Client: The target is an ABM domain-containing protein from Candidatus Marinimicrobia.

Target sequence: MIESIDEYVIKPEYRARFELTFGPGGAWDHMFSRCEGYRGTTVLRDTETPERFLVVNLWDSVEHRDKALKKHEEALSHVRTDLNAWTESEMYQGVFTVLVKAIVRPRHFGRQSSKERRY

Starting minibinder: MKEEEKKLIKEKLKKMLKQSKSEEEAKKVIDDVYREFFEMSDDSDDSDEDVYFLMELAEIYEETMRERRKR

Modelled complex:
């Protein structure tokens, strides 16, 4: 299982389009939802820098991702061209193997409720 | 999907966005359009054409909401 992580700083006038594109039923969802090995997309917004986003895609393998990107390479090129126009600056891009997932357990003493958890 | 159907969807979306009473209602309009389109679409080779259409709808949403605010 792998994750791809792409970082964007989105110009104010394009943020609605950006969110719709990667949201449920959007262009990105349509492109990949029927591809073997696609598991979904998570869009994260930086809590301190609201113009900064991470798009995280989950795939069963590098091979599944590569096959899907090639299958839709023309549409993907179009989406990336628009993304470039929406982006203030192009930032990080990487593909990672998921090694481990650990669930953070609430500590009994000294723990705070989720409503009190602040950064 | 036929070009005439796409044109009708675009015109209906623009009209519904202009008639919405709030940005929250307008967001629901575009979300419902996306959901209905996703449910109507099949596993055909037309998925790339669907991508282009959905990007056009997102552009219409943003341009219409910008125009609405400038009223």
């Amino acid at each position: 299982m792998i994750e791809s992580i792409d970082e964007y700083v989105i110009k104010p006038e394009y943020r609605a389009r950006f969110e719709l594109t990667f949201g449920p039923g959007g262009a990105w969802d349509h492109m990949f939802s029927r591809c073997e090995g696609y598991r979904g997309t998570t869009v994260l917004r930086d809590t301190e820098t609201p113009e900064r986003f991470l798009v995280v895609n989950l795939w069963d393998s590098v091979e599944h991702r590569d096959k899907a990107l090639k299958k839709h390479e023309e549409a993907l090129s179009h989406v990336r061209t628009d993304l470039n126009a929406w982006t203030e600056s192009e930032m990080y891009q990487g593909v990672f193997t998921v090694l481990v997932k650990a669930i953070v357990r609430p500590r009994h003493f000294g723990r705070q409720s989720s409503k009190e958890r602040r950064y | 999907m036929k070009e005439e159907e796409k044109k009708l969807i675009k015109e209906k979306l623009k009209k519904m966005l202009k008639q919405s009473k709030s940005e929250e209602e307008a967001k629901k309009v575009i979300d419902d359009v996306y959901r209905e389109f996703f449910e109507m679409s099949d596993d055909s080779d037309d998925s790339d054409e669907d991508v282009y259409f959905l990007m056009e709808l997102a552009e219409i949403y943003e341009e219409t909401m910008r125009e609405r605010r400038k009223r």

Consultant: Every structure and outcome here comes from computer prediction, with nothing measured in an assay.

Client: Does changing the binder's leucine 54 to tyrosine make it less effective at binding?

Consultant: Yes, it is predicted to be less effective. Leu54, in the binder's third helix, rests against the target's Ala27 and His30. Tyrosine keeps those contacts and reaches Gly26, but the binder's Phe37 and Phe38 lose touch with His30. The larger ring may crowd its neighbors. The starting design remains the template on which changes are made.

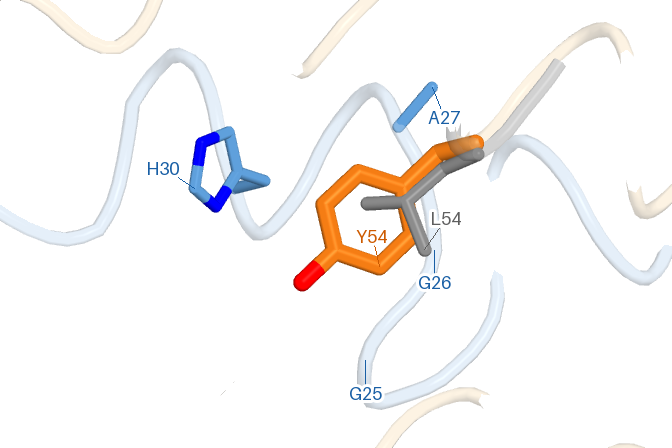
Leucine 54 to tyrosine near Gly26, Ala27 and His30, with the old side chain gray, the new one orange and target residues blue. Throughout, dashed lines are the polar contacts of just the one model drawn; the discussion ignores those that don't recur across predictions.

Client: Would you expect glutamate 62 to aspartate to loosen the binder's hold?

Consultant: No, the predicted hold is about the same. The shorter acid gives up the target's Tyr14 and Ala16 but keeps the salt bridge to Arg17 and hydrogen bonds to its backbone, which may compensate. The template keeps glutamate.

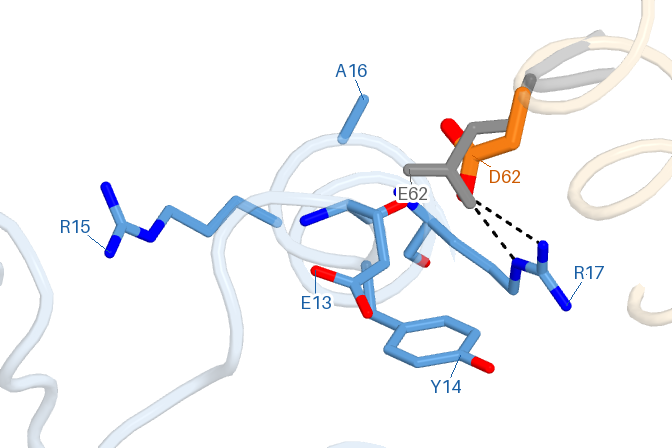
Glutamate 62 to aspartate beside the target's Tyr14, Ala16 and Arg17.

Client: Suppose we change aspartate 31 to methionine. What happens to binding?

Consultant: Probably very little. Asp31, in the binder's second helix, only grazes the target's Leu20, while methionine lies against Pro24. That contact brings no net gain, so the change is dropped.

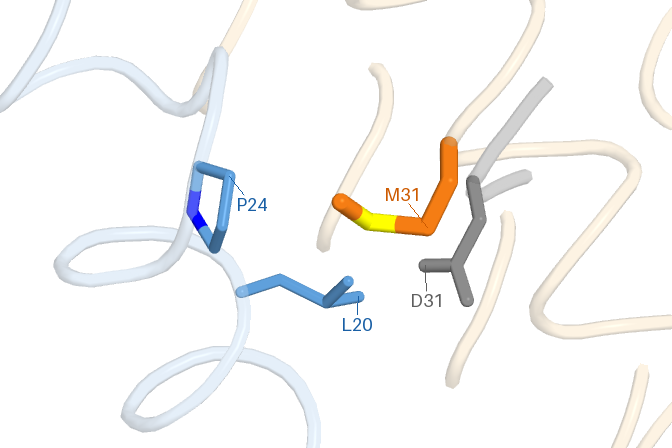
Aspartate 31 to methionine near the target's Leu20 and Pro24.

Client: How do aspartate 50 to histidine and glutamate 59 to aspartate together affect affinity?

Consultant: They are predicted to leave it about level. Histidine has less contact with the target's His30 than Asp50 does, while the shorter acid at 59 preserves the salt bridge to the target's Arg17. Neither is carried forward.

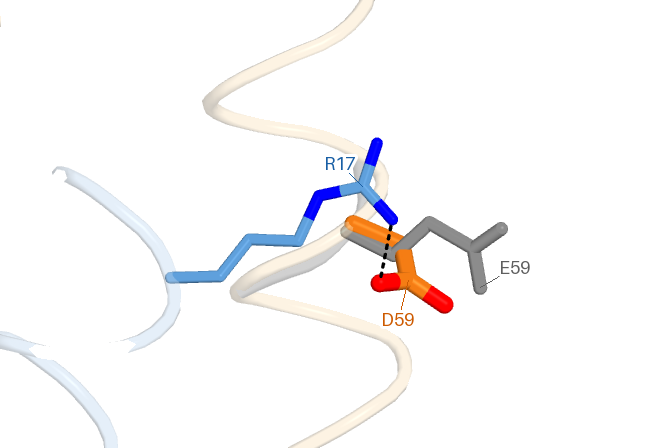
Glutamate 59 to aspartate beside the target's Arg17.

Client: Does tyrosine 34 to glutamine reduce affinity?

Consultant: No, predicted affinity seems steady. The tyrosine ring covers the target's Leu20, Gly25 and Gly26, and glutamine retains only Gly25. The binder's Leu54 picks up Gly26, perhaps offsetting the loss. Tyr34 stays.

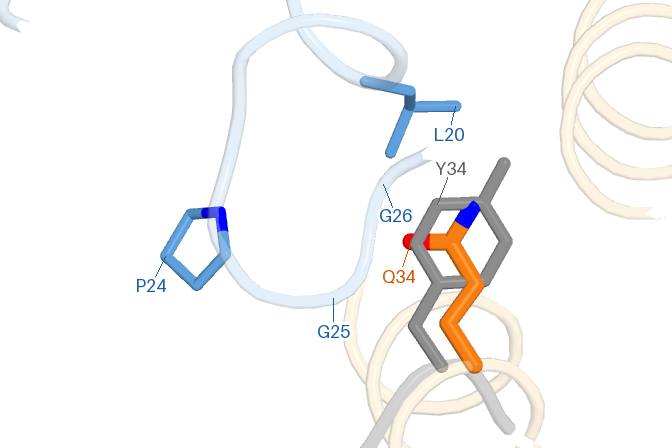
Tyrosine 34 to glutamine near the target's Leu20, Gly25 and Gly26.

Client: What do serine 47 to phenylalanine and valine 51 to threonine do to the strength of the complex?

Consultant: Nothing notable in the prediction. Phenylalanine leans on the target's His72, which serine only brushes, while the more polar threonine loosens valine's packing against the target's Met31 and Ala75. A gain and a loss may cancel, but this round cannot separate them. Both are set aside.

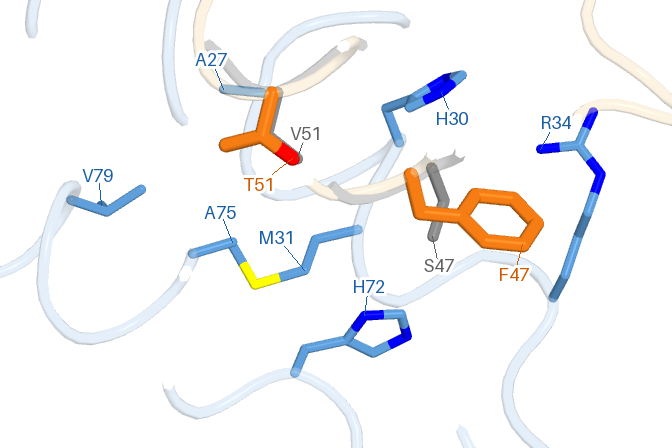
Serine 47 to phenylalanine and valine 51 to threonine near the target's Met31, His72 and Ala75.

Client: Does arginine 66 to glycine make the binder less effective?

Consultant: No, it is modelled as about equally effective. Glycine removes a hydrogen bond to the backbone of the target's Glu13, but also a positive charge close to the target's Arg17. Those effects may balance, and the template is unchanged.

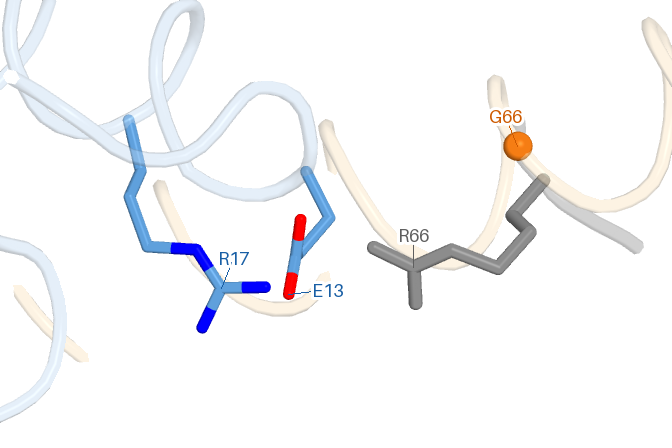
Arginine 66 to glycine near the target's Glu13 and Arg17.

Client: Would you expect tyrosine 61 to phenylalanine to loosen the hold?

Consultant: No, the computed hold hardly moves. Either ring sits against the target's Ala16 and Leu20, so the hydroxyl appears dispensable. With nothing gained, tyrosine stays.

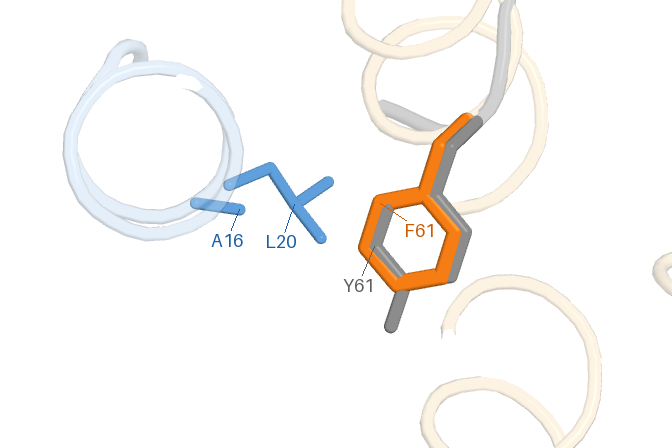
Tyrosine 61 to phenylalanine against the target's Ala16 and Leu20.

Client: Suppose we introduce valine 51 to serine with tyrosine 52 to tryptophan. What happens?

Consultant: Binding is predicted to weaken. Serine hydrogen bonds to the backbone of the target's Ala27 but abandons valine's contacts with Met31 and Ala75. Tryptophan keeps tyrosine's contact with the target's His78 and also loses Ala75. Reduced nonpolar packing is a plausible cause, though either change could be responsible. Neither is kept.

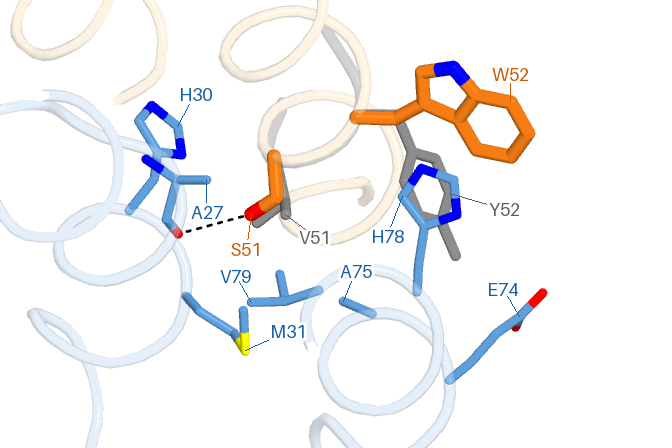
Valine 51 to serine and tyrosine 52 to tryptophan near the target's Ala27, Met31, Ala75 and His78.

Client: How do isoleucine 30 to methionine and methionine 55 to leucine affect affinity?

Consultant: They raise the predicted affinity, and both enter the template. The binder's new Met30 touches the target's Leu20, as isoleucine does. Leu55 keeps the target's Ala27 but gives up methionine's reach to His78, Val79, Asp82 and Trp86. The binder's Leu54 gains the target's Gly26, while its Phe38 loses contacts. This does not readily explain the improvement, and the credit belongs to the pair.

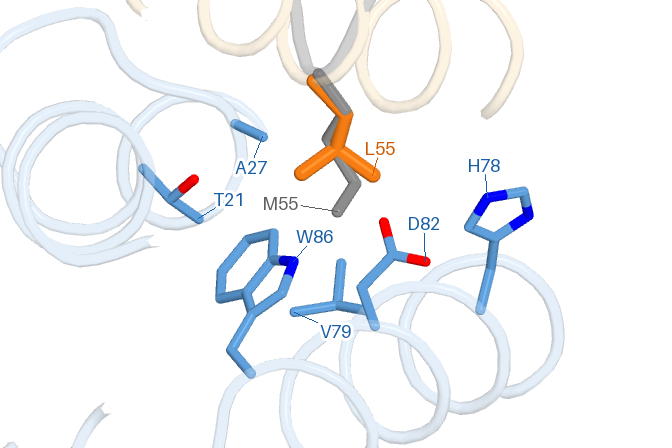
Methionine 55 to leucine near the target's Ala27, His78, Val79, Asp82 and Trp86.

Client: Does glutamate 63 to methionine reduce affinity?

Consultant: No, it seems steady in the model. Neither side chain makes lasting contact with the target, so the chemistry here probably matters little. Glu63 remains.

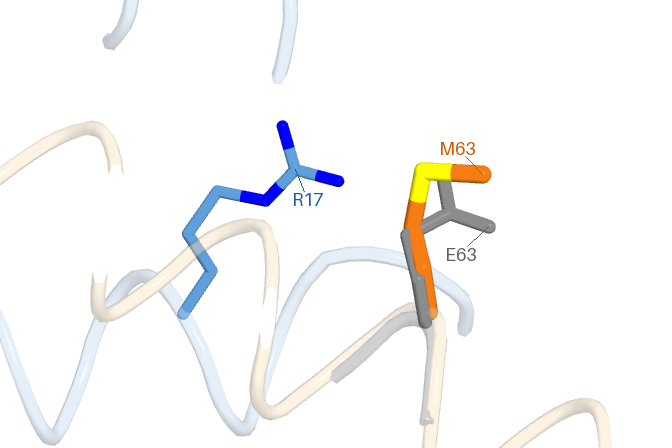
Glutamate 63 to methionine, shown with the target's Arg17.

Client: What does alanine 58 to aspartate do to the strength of the complex?

Consultant: It is predicted to weaken it greatly. Alanine's methyl group tucks against the target's Arg17 and Leu20. Aspartate trades that packing for a hydrogen bond to Thr21, and the binder's Glu59 loses its salt bridge to Arg17. A larger, charged group probably suits this snug spot poorly, even with an arginine nearby. Alanine stays.

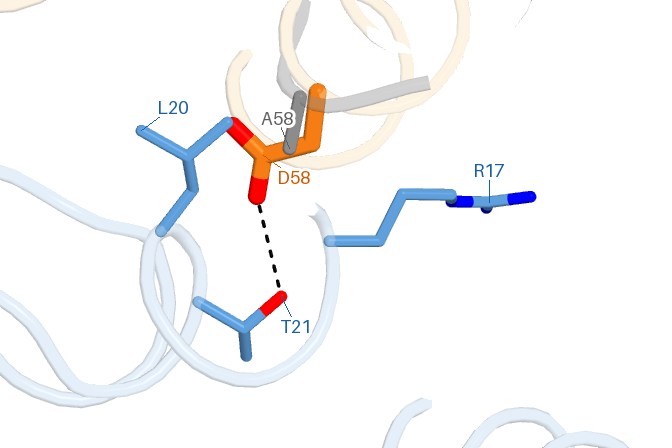
Alanine 58 to aspartate among the target's Arg17, Leu20 and Thr21.

Client: Does serine 47 to valine make the binder less effective?

Consultant: No, it is predicted to be more effective, and Val47 joins the template. Serine has no stable contact here, whereas valine nestles against the target's Met31 and His72. Nearby, the binder's Leu55 gains the target's His78, though some contacts elsewhere fade. A compact nonpolar group seems to make use of surface that serine leaves uncovered.

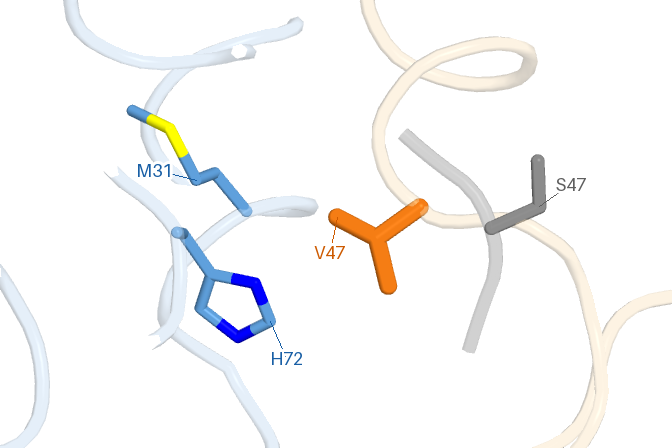
Serine 47 to valine against the target's Met31 and His72.

Client: Would you expect glutamate 62 to glutamine to loosen the hold?

Consultant: No, the expected hold is much the same. Glutamine replaces the salt bridge to the target's Arg17 with a hydrogen bond and still touches Tyr14. Taken with the aspartate result, this suggests a polar partner for Arg17 suffices, charged or not. The template retains glutamate.

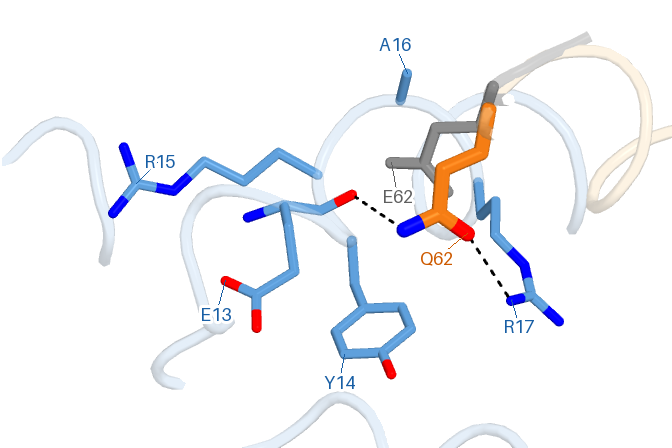
Glutamate 62 to glutamine beside the target's Glu13, Tyr14 and Arg17.

Client: Suppose we change alanine 58 to glycine. What happens to binding?

Consultant: It is predicted to weaken, though less than with aspartate. Without the methyl group, contact with the target's Leu20 disappears and Arg17 is only skimmed. Glycine also tends to destabilize helices. Both substitutions suggest a need for a small nonpolar side chain, so Ala58 stays.

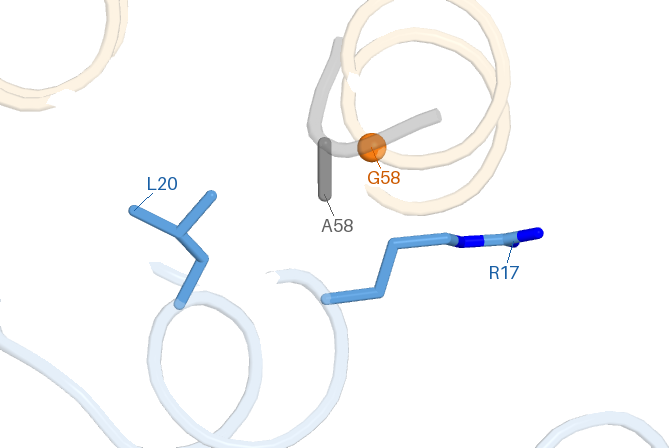
Alanine 58 to glycine near the target's Arg17 and Leu20.

Client: How do tyrosine 34 to threonine and valine 47 to leucine affect affinity?

Consultant: They lower the predicted affinity sharply, and both are discarded. Threonine loses the target's Leu20 and Gly26 and hardly reaches Gly25. Leucine keeps the target's Met31 and His72 and adds Ala75, but the binder's Val51 loses Met31. Earlier designs tolerate glutamine at 34 and, in a pair, phenylalanine at 47, so neither ring loss nor bulk alone is a sure explanation.

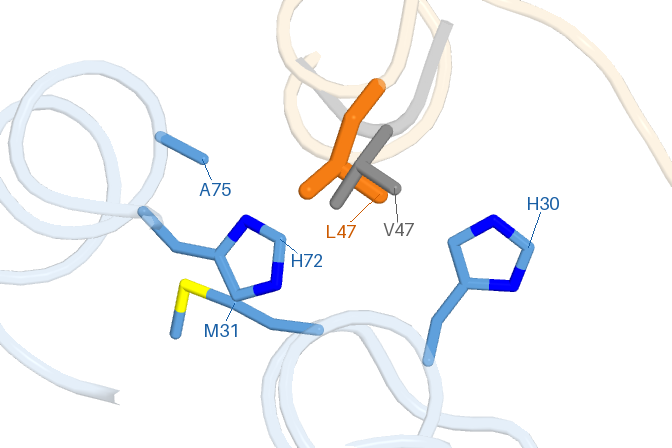
Valine 47 to leucine near the target's Met31, His72 and Ala75.

Client: Do methionine 30 to asparagine and phenylalanine 38 to methionine reduce affinity?

Consultant: No, computed affinity seems steady. Asparagine largely lets go of the target's Leu20, and position 38 shifts from the target's Arg34 to Gly25. The binder's Asp42 and Ser44 gain backbone hydrogen bonds to Arg34, which may compensate. Neither change is adopted.

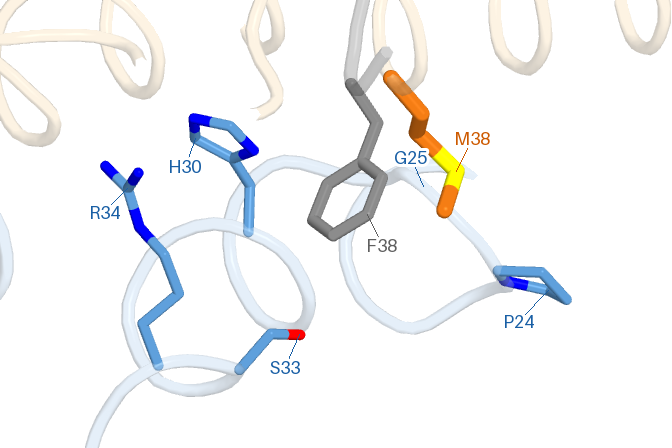
Phenylalanine 38 to methionine near the target's Gly25 and Arg34.

Client: What does aspartate 48 to isoleucine do to the strength of the complex?

Consultant: Nothing notable is predicted. Isoleucine still contacts the target's Glu74 and Ala75. It removes a negative charge close to Glu74 but sacrifices a hydrogen bond to the backbone of Ala75, apparently an even trade. Asp48 remains.

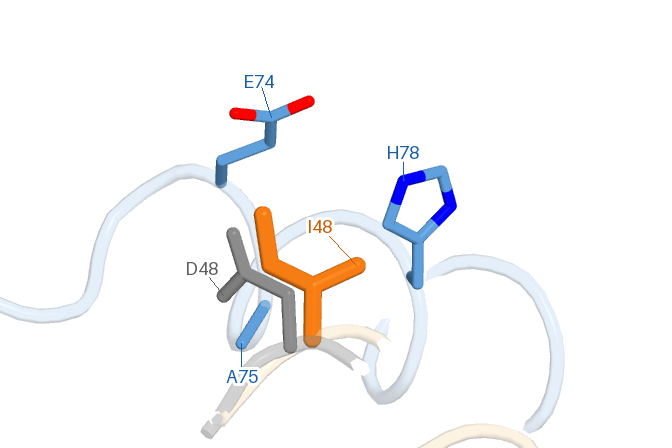
Aspartate 48 to isoleucine beside the target's Glu74 and Ala75.

Client: Does leucine 54 to threonine make the binder less effective?

Consultant: No, it is predicted to be more effective, and Thr54 enters the template. Leucine simply packs against the target's Ala27 and His30, whereas threonine touches Gly26 and His30 and hydrogen bonds to the backbone of Ala27. The binder's Phe38 also regains the target's Gly25, Asp29 and His30, although Val47 loses Met31. Given the tyrosine result, a small side chain here probably leaves room for Phe38 while supplying a polar contact of its own.

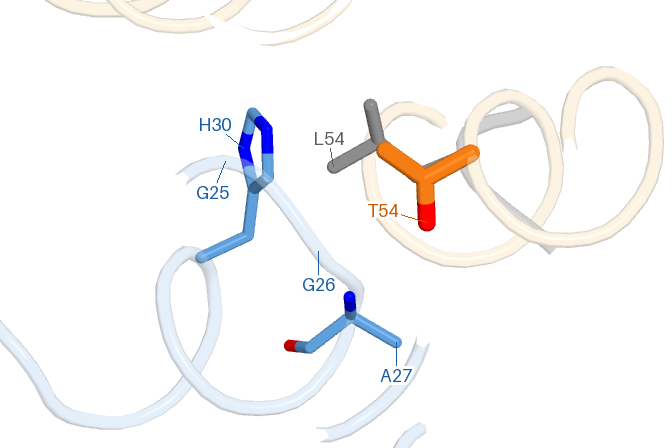
Leucine 54 to threonine against the target's Gly26, Ala27 and His30.

Client: Which design comes out best?

Consultant: This last template, carrying isoleucine 30 to methionine, serine 47 to valine, leucine 54 to threonine and methionine 55 to leucine. It is predicted to bind far better than the start, and its interface is modelled with confidence.

Final sequence: MKEEEKKLIKEKLKKMLKQSKSEEEAKKVMDDVYREFFEMSDDSDDVDEDVYFTLELAEIYEETMRERRKR

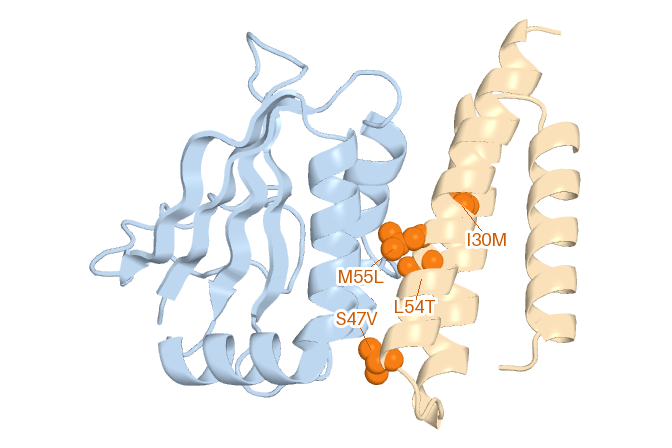
The final complex, with the target pale blue, the binder pale orange and side chains that differ from the start as orange spheres.

Client: So what does this target want from a binder?

Consultant: The predictions favor compact side chains along the binder's third helix: alanine at 58 against the target's Arg17 and Leu20, threonine at 54 bonding to the target's Ala27 backbone, and valine at 47 by the target's His72. They also favor Met30 with Leu55 in the binder, though only as a pair.

Around these, the binder's Val51 and Tyr52 meet the target's Ala75 and His78, and its Tyr34, Phe37, Phe38 and Tyr61 cover the surface around the target's Leu20, Gly25 and His30. Several of those tolerate substitution. Binder position 62 accepts an acid or an amide facing the target's Arg17, while the changes tried at 31, 48, 63 and 66 make little difference.

The predictions argue against aspartate or glycine at binder position 58, a bulky ring at 54, and the combinations of Ser51 with Trp52 and Thr34 with Leu47. Overall, they favor a close fit at a few positions over simply reaching more of the target.